# A nanobody on the helical face of ribosomal protein bS20

The surface this nanobody covers is formed by two helical stretches of the target and the short loop between them. It mixes hydrophobic side chains with polar ones and exposed backbone. The target is small ribosomal subunit protein bS20 from Acidiphilium cryptum.

Target sequence: MANIASAQKRIRQTLVRTARNKARRSRVHSFIRKVEEAIATGNHIEARTAFIAAQPELQRAVTKGVLKANTASRKLSRLSARVKALSASA

Starting nanobody: QVQLQESGGGLVQPGGSLRLSCAASGSIAGIPILGWYRQPPGKQREWVATILDNGETFYADSVKGRFAISRDNAKNTVYLQMNDLKPEDTAVYYCNAGYGRRASWGQGTQVTVSS

In silico complex, binder last:
Amino acid sequence: MANIASAQKRIRQTLVRTARNKARRSRVHSFIRKVEEAIATGNHIEARTAFIAAQPELQRAVTKGVLKANTASRKLSRLSARVKALSASA
Amino acid sequence: QVQLQESGGGLVQPGGSLRLSCAASGSIAGIPILGWYRQPPGKQREWVATILDNGETFYADSVKGRFAISRDNAKNTVYLQMNDLKPEDTAVYYCNAGYGRRASWGQGTQVTVSS
Repeated sequence: MANIASAQKRIRQTLVRTARNKARRSRVHSFIRKVEEAIATGNHIEARTAFIAAQPELQRAVTKGVLKANTASRKLSRLSARVKALSASA
Repeated sequence: QVQLQESGGGLVQPGGSLRLSCAASGSIAGIPILGWYRQPPGKQREWVATILDNGETFYADSVKGRFAISRDNAKNTVYLQMNDLKPEDTAVYYCNAGYGRRASWGQGTQVTVSS
């Protein structure tokens, strides 16, 4: 089989999927980072707002296949505990 | 692969209550993330509530204090208790289960809150 056009099409489709998956992972990490930054400032309201925004993004990452459900569950639980600790100190 | 089916929707007056059920075709005991979403008329689907396999629950600000998510592993069912319903809660409600690197969605159940 010497169909160079078919092979080049498959390469292009793989590159698009790879870039899309990298963008999806980067998106969810950006939401997690915003939670961590808000926690570091000690501002409970800001941290809770960021955490609420991150929840659906972590679940969406699982739905899109770029994050395992167990990983998302553990991350949500750990972030929640840190955000709650800020309100307990207030 | 887990199949999900919602039930319990209906027409209710403001201030009323409904309990939604989401029956799973298999065991939910090992499913790390279960949740409810809703799609209001003419709007995008939005997150409502999550329950983790360790029992922790999380809620969108718009429903916190009014809605309660729970799971009954013996019945393989997820619930959403909705109290003090408001017209803005009108939507199709979907159950979601995240496991592995995938998710299952139900077909949805209509909730209408109308005076």

All structures and outcomes here are computed predictions, and none has been tested by experiment. Numbering runs sequentially along each chain and follows no antibody scheme.

At the start, the binder's three variable loops all take part. CDR1 lies against target Gln59, Ala69 and their neighbours, CDR2 covers target Leu76 and Ser77, and CDR3 follows the target from Val62 to Ala69. Each trial makes one or more replacements in the current lead, the best binder so far, and is compared with it.

## CDR3 and neighbouring CDR1

Q: Trial 1 introduces Tyr99Phe, Gly100Tyr and Arg102Lys in CDR3. What happens to binding?

A: Predicted binding decreases sharply, so the starting design remains the current lead. Binder Gly100 and Arg102 make backbone hydrogen bonds with target Ala69 and Val62 respectively, while Tyr99 only grazes those residues. The variant has no reliable placement on the target. A bulky ring at position 100 may disturb the close backbone approach, but the three effects cannot be separated.

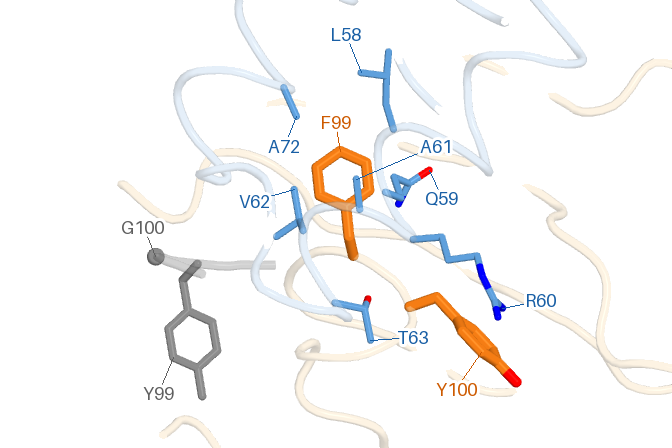
Tyr99Phe and Gly100Tyr are overlaid on the earlier pose, with old side chains gray, new ones orange, and target residues, including Gln59, Val62 and Thr63, blue. Only one of the repeated predictions is pictured each time, with dashes for its possible hydrogen bonds; the description keeps to bonds found in a majority of the models.

Q: Is Arg101Tyr in CDR3, trial 2, likely to hurt the interaction?

A: Yes, it is predicted to hurt badly, and it is dropped. Binder Arg101 rests against target Gly65 and Lys68 and hydrogen-bonds to the Gly65 backbone. With tyrosine, the modelled complex becomes uncertain. A rigid ring probably follows this target loop less well than a long, flexible side chain.

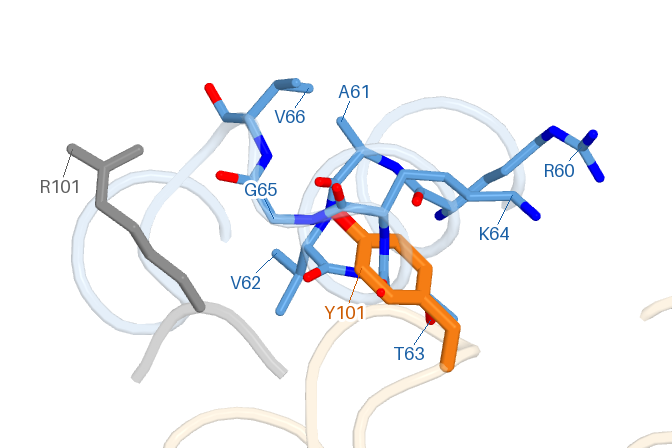
Arg101Tyr is superimposed on the earlier pose near target Thr63, Lys64 and Gly65.

Q: Is trial 3, Ile33Asn in CDR1, an upgrade over the current lead?

A: No, it is a large predicted downgrade and is discarded. Binder Ile33 nestles among target Gln59, Ala72 and Ser73, whereas the asparagine variant finds no dependable position. Although two of those neighbours are polar, the spot seems to suit hydrophobic packing better than an amide needing hydrogen-bond partners.

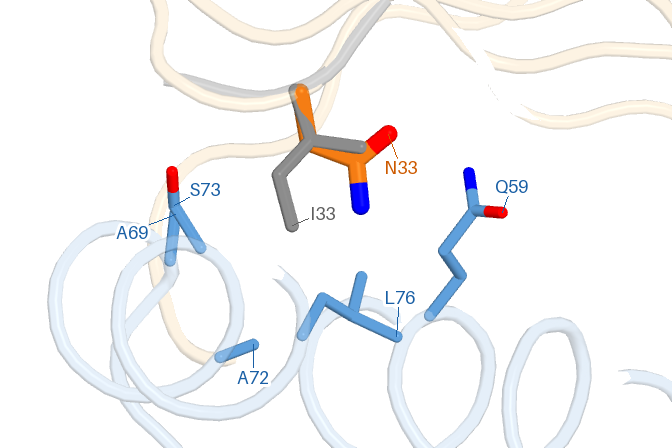
Ile33Asn is laid onto the earlier pose beside target Gln59, Ala72 and Ser73.

## The CDR2 patch and the CDR3 edge

Q: Is Asn54Tyr in CDR2, trial 4, neutral for binding?

A: No, it is predicted to be highly detrimental, and the current lead stands. Binder Asn54 hydrogen-bonds to target Ser77, and no trustworthy complex emerges with tyrosine. Its hydroxyl could also form hydrogen bonds, but the ring may carry it too far to reach the same partner.

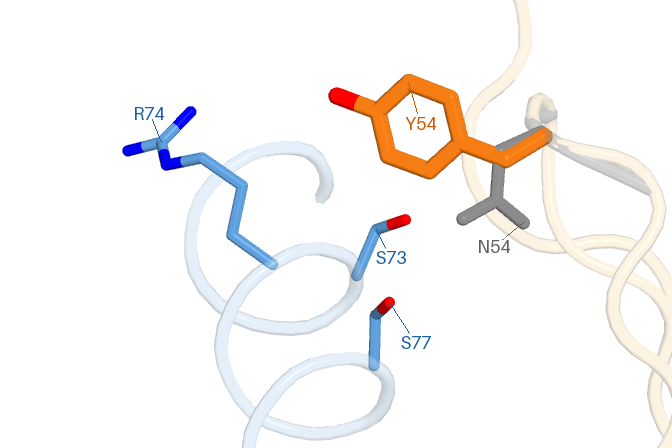
Asn54Tyr is overlaid on the earlier pose near target Ser73, Arg74 and Ser77.

Q: Trial 5 brings in Tyr59Arg in CDR2 and Gly100Asn in CDR3. How does binding respond?

A: Predicted binding increases, and both replacements enter the current lead. Binder Tyr59 brushes target Ile52 and Gln55, while the arginine brushes only Ile52. Binder Asn100 keeps the backbone bond to target Ala69, so that bond does not require glycine. These small contact differences do not explain the gain, and neither replacement can be credited alone.

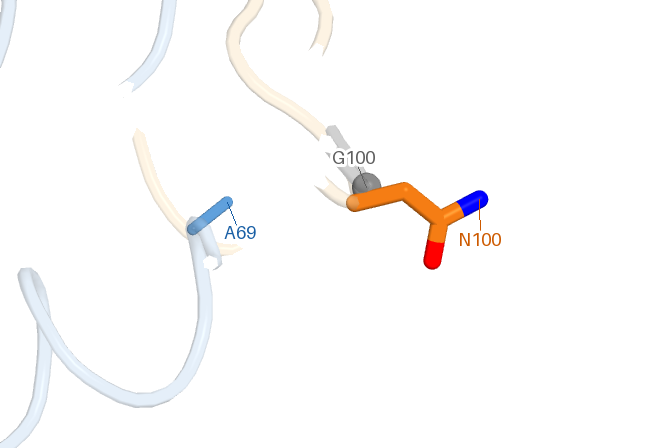
Gly100Asn is shown beside target Ala69.

Q: Would Asn54Phe with Asn100Asp, trial 6, harm the interaction?

A: Yes, the predicted harm is severe, and neither is kept. In the current lead, binder Asn54 bonds to target Ser77 and the Asn100 backbone to target Ala69. The variant cannot be placed with confidence. Phenylalanine has no side-chain group to replace the amide's hydrogen bond, though the new negative charge at position 100 may also matter.

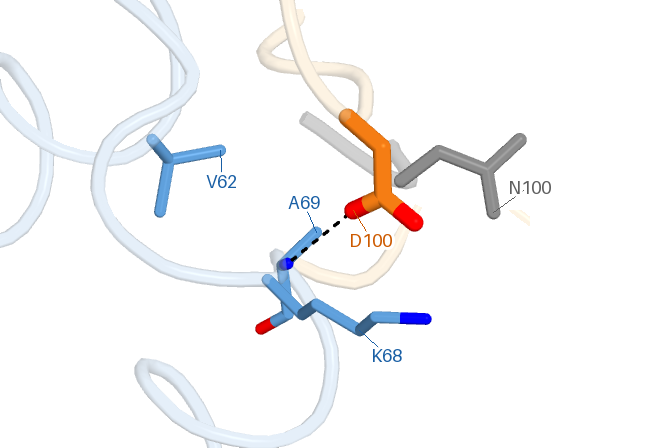
Asn100Asp is shown with target Val62, Lys68 and Ala69.

Q: Does trial 7, Leu52Phe in CDR2 with Ala103Lys in CDR3, upgrade the current lead?

A: No, it is a steep downgrade in modelled binding and is set aside. Binder Leu52 fits against target Ser73, Leu76 and Ser77, and binder Ala103 against target Thr63. Both replacements add bulk at existing contacts, so crowding is plausible, but the variant's position is too uncertain to show it.

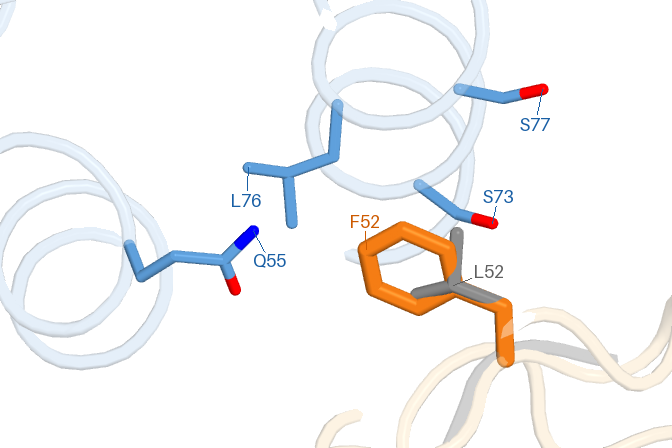
Leu52Phe is superimposed on the earlier pose beside target Ser73, Leu76 and Ser77.

Q: Are Leu52Gly and Asp53Phe in CDR2, trial 8, a neutral pair?

A: No, they are computed to be very detrimental and are dropped. Glycine removes the leucine side chain that lies on the target helix, and phenylalanine cannot reproduce the hydrogen bond from binder Asp53 to target Ser73. No convincing arrangement remains. Lost packing, a looser loop or the added ring could each contribute.

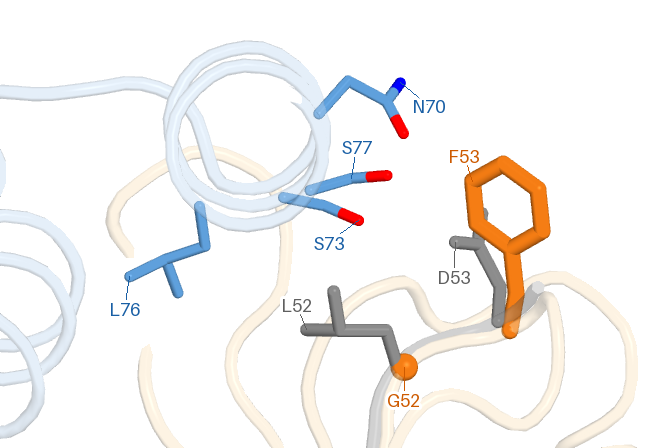
Leu52Gly and Asp53Phe are laid onto the earlier pose near target Asn70, Ser73, Leu76 and Ser77.

Q: Trial 9 combines Glu56Lys and Phe58Trp in CDR2 with Arg101Gly in CDR3. What happens to binding?

A: Predicted binding falls steeply, leaving the current lead unchanged. Binder Glu56 hydrogen-bonds to target Ser77, binder Phe58 spans target Phe51, Gln55, Leu76 and Ser80, and binder Arg101 lines the target loop. The variant reverses a charge, enlarges a ring and removes a side chain. With no reliable complex to inspect, the cause stays open.

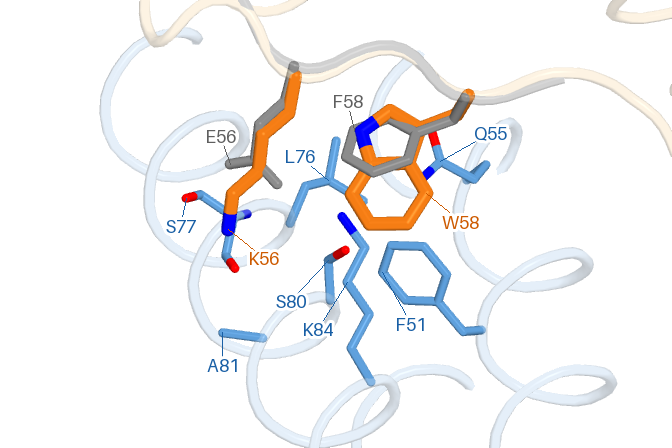
Glu56Lys and Phe58Trp are overlaid on the earlier pose near target Phe51, Leu76, Ser77 and Lys84.

## Around target Gln59 and Ser77

Q: Is trial 10, with Asp53Asn, Gly98Leu and Asn100Gly, likely to hurt the interaction?

A: No, it is predicted to help, and all three are carried forward. In CDR3, Gly98 hardly reaches the target, whereas Leu98 settles against target Gln59 and Val62. The restored binder Gly100 keeps its backbone bond to target Ala69.

Binder Asn53 gives up the bond to target Ser73 and has no steady contact, and binder Arg102 loses its backbone bond to target Val62. The new leucine packing may outweigh these losses, although it is not tested alone.

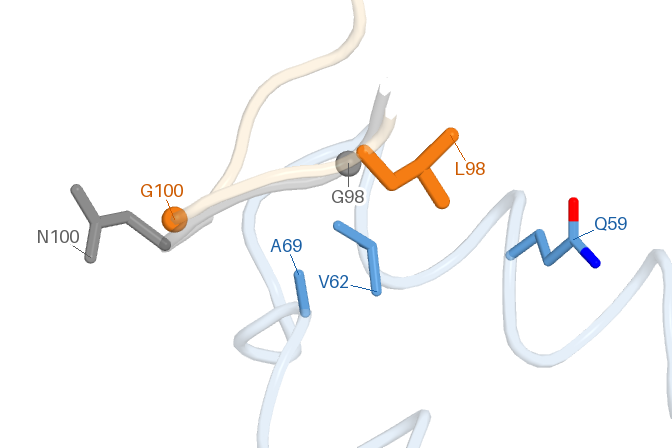
Gly98Leu and Asn100Gly are shown with target Gln59, Val62 and Ala69.

Q: Is Glu56Arg with Arg102Gly, trial 11, an upgrade?

A: No, it is a major predicted downgrade and is not adopted. In the current lead, binder Glu56 contacts target Ser77 and forms a salt bridge with target Lys84. Arginine preserves the serine contacts, including the hydrogen bond, but loses the bridge. Binder position 102 only skims target Val62 either way. Charge reversal near the lysine is a likely cost, though glycine might also loosen CDR3.

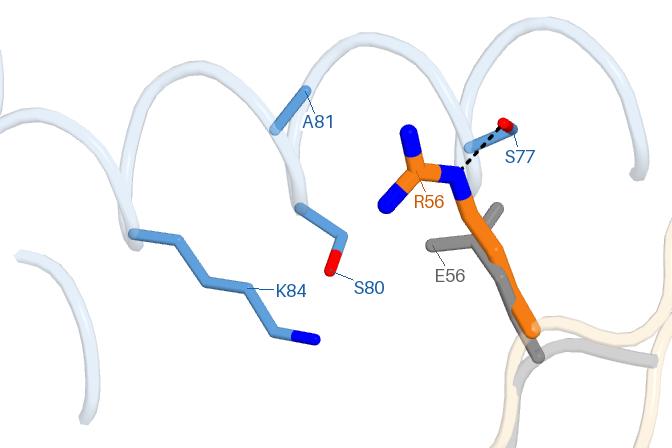
Glu56Arg is shown near target Ser77, Ser80, Ala81 and Lys84.

Q: Is Thr50Ile in CDR2, trial 12, a neutral replacement?

A: No, it benefits predicted binding and joins the current lead. Binder Thr50 hydrogen-bonds to target Gln59. Isoleucine instead presses against that glutamine, as binder framework Trp47 now does too. Glutamine has a nonpolar stem, so a snug hydrophobic neighbour may serve better here than a hydroxyl.

The gain comes despite losses elsewhere: binder Leu52's packing with target Ser77, binder Asp61's salt bridge with target Arg48, and binder Arg101's hydrogen bond to target Gly65.

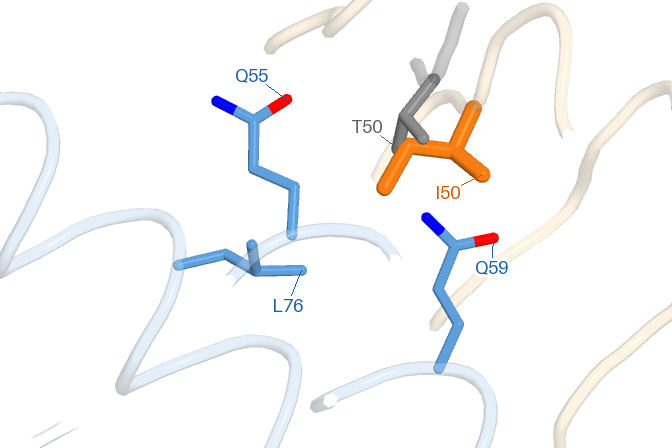
Thr50Ile is shown with target Gln55, Gln59 and Leu76.

## Target Ala69 and the wider contact surface

Q: Trial 13 introduces Pro32Gly, Phe58Tyr and Gly100Gln, one in each CDR. What happens to binding?

A: Predicted binding decreases, and none is kept. Binder Pro32 sits against target Ala69 and Asn70, which glycine only brushes. Binder Tyr58 retains most of the phenylalanine's contacts but loses target Leu76, and binder Glu56 stops packing against target Ser77. Binder Gln100 keeps the backbone bond. Thinner packing in CDR1 and CDR2 may explain the decline.

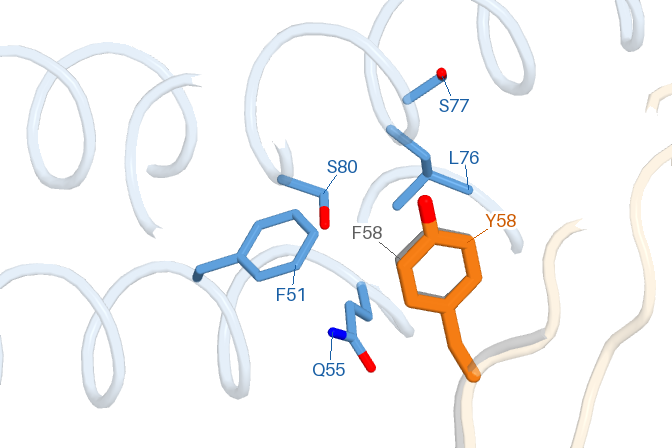
Phe58Tyr is shown among target Phe51, Gln55, Leu76 and Ser80.

Q: Would Leu98Phe, Tyr99Gly and Gly100Asn in CDR3, trial 14, hurt the interaction?

A: Yes, they are expected to hurt it greatly and are discarded. Binder Phe98 keeps target Val62 but trades Gln59 for Thr63, while binder position 99 stays marginal. Binder Asn100 bonds to target Asn70 in place of the Ala69 backbone. Binder Ile33 shifts from target Ala72 to Ala69, and binder Arg101 leaves target Gly65.

Asparagine preserves the backbone bond in trial 5, so the rearrangement probably depends on its changed neighbours.

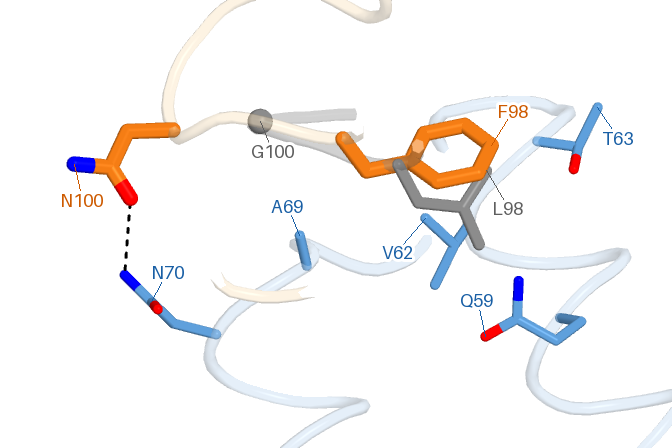
Leu98Phe and Gly100Asn are shown with target Gln59, Val62, Thr63, Ala69 and Asn70.

Q: Is trial 15, with Asn54Lys, Gly100Val and Arg101Trp, a step up from the current lead?

A: No, predicted binding takes a large step down, and the current lead stays. Binder Asn54 now scarcely meets target Ser77, while binder Gly100 bonds to target Ala69. Binder Arg101 lies along target Gly65 and the similarly charged Lys68. Although tryptophan removes that charge pairing, the variant has no well-defined position. This echoes the poor showing of a ring in trial 2, but the other replacements may contribute.

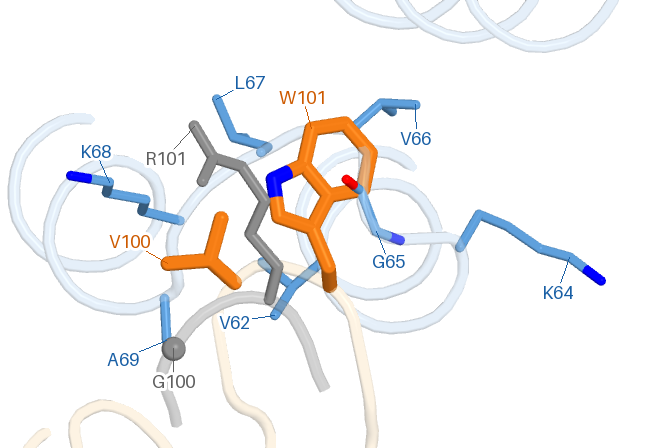
Gly100Val and Arg101Trp are superimposed on the earlier pose near target Gly65, Lys68 and Ala69.

Q: Is Ile50Thr with Gly100Val, trial 16, neutral for binding?

A: No, it is predicted to be detrimental and is not carried forward. Binder Thr50 regains its hydrogen bond to target Gln59, and binder Val100 keeps the backbone bond to target Ala69. Binder Trp47 trades target Gln59 for Ile52, while binder Ile33 and Leu52 regain target Gln59 and Ser77 respectively. Undoing trial 12 plausibly accounts for the decline, leaving valine's own effect unknown.

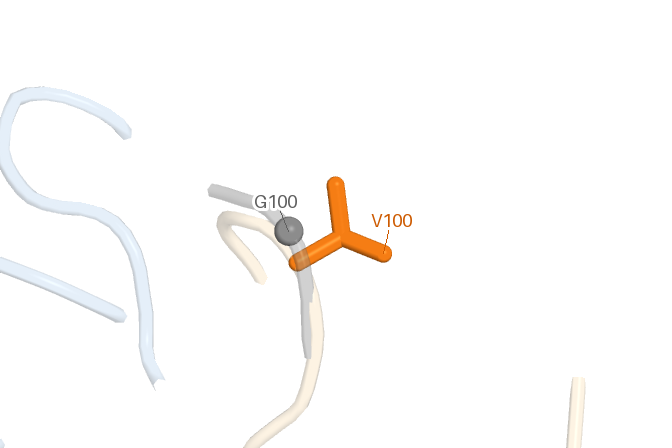
Gly100Val is shown with no target residue near enough to draw.

## The whole interface

The best design overall comes from trial 12, and its predicted binding is far better than that of the starting nanobody. It carries Thr50Ile, Asp53Asn, Tyr59Arg and Gly98Leu, and its interface is modelled with confidence.

Final nanobody: QVQLQESGGGLVQPGGSLRLSCAASGSIAGIPILGWYRQPPGKQREWVAIILNNGETFRADSVKGRFAISRDNAKNTVYLQMNDLKPEDTAVYYCNALYGRRASWGQGTQVTVSS

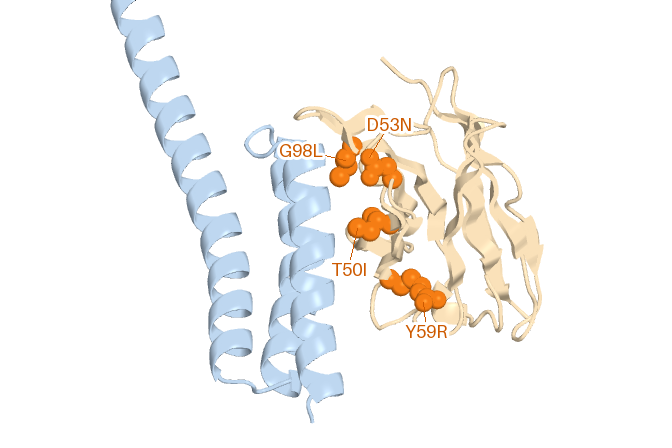
The whole final complex shows the target in pale blue, the binder in pale orange, and side chains that differ from the start as orange spheres.

The predictions favor hydrophobic packing around target Gln59, supplied by binder Trp47, Ile50 and Leu98, with a hydrogen bond from binder framework Tyr37. Of the retained replacements, only Thr50Ile is shown to help on its own.

Along the helices, they favor keeping the binder's compact Pro32, aliphatic Ile33 and Leu52, and aromatic Phe58. Near target Ser77 and Lys84, they favor a small polar side chain at binder position 54 and an acidic one at 56. In CDR3, the preferred arrangement has Gly100 pairing with the target Ala69 backbone, flexible Arg101 along the target loop, and small Ala103 against target Thr63.

Single replacements argue against asparagine at binder position 33 and tyrosine at 54 or 101. Combined trials suggest, less firmly, avoiding a positive charge at 56, larger rings at 52, 58 or 98, and glycine in place of a side chain that already rests on the target.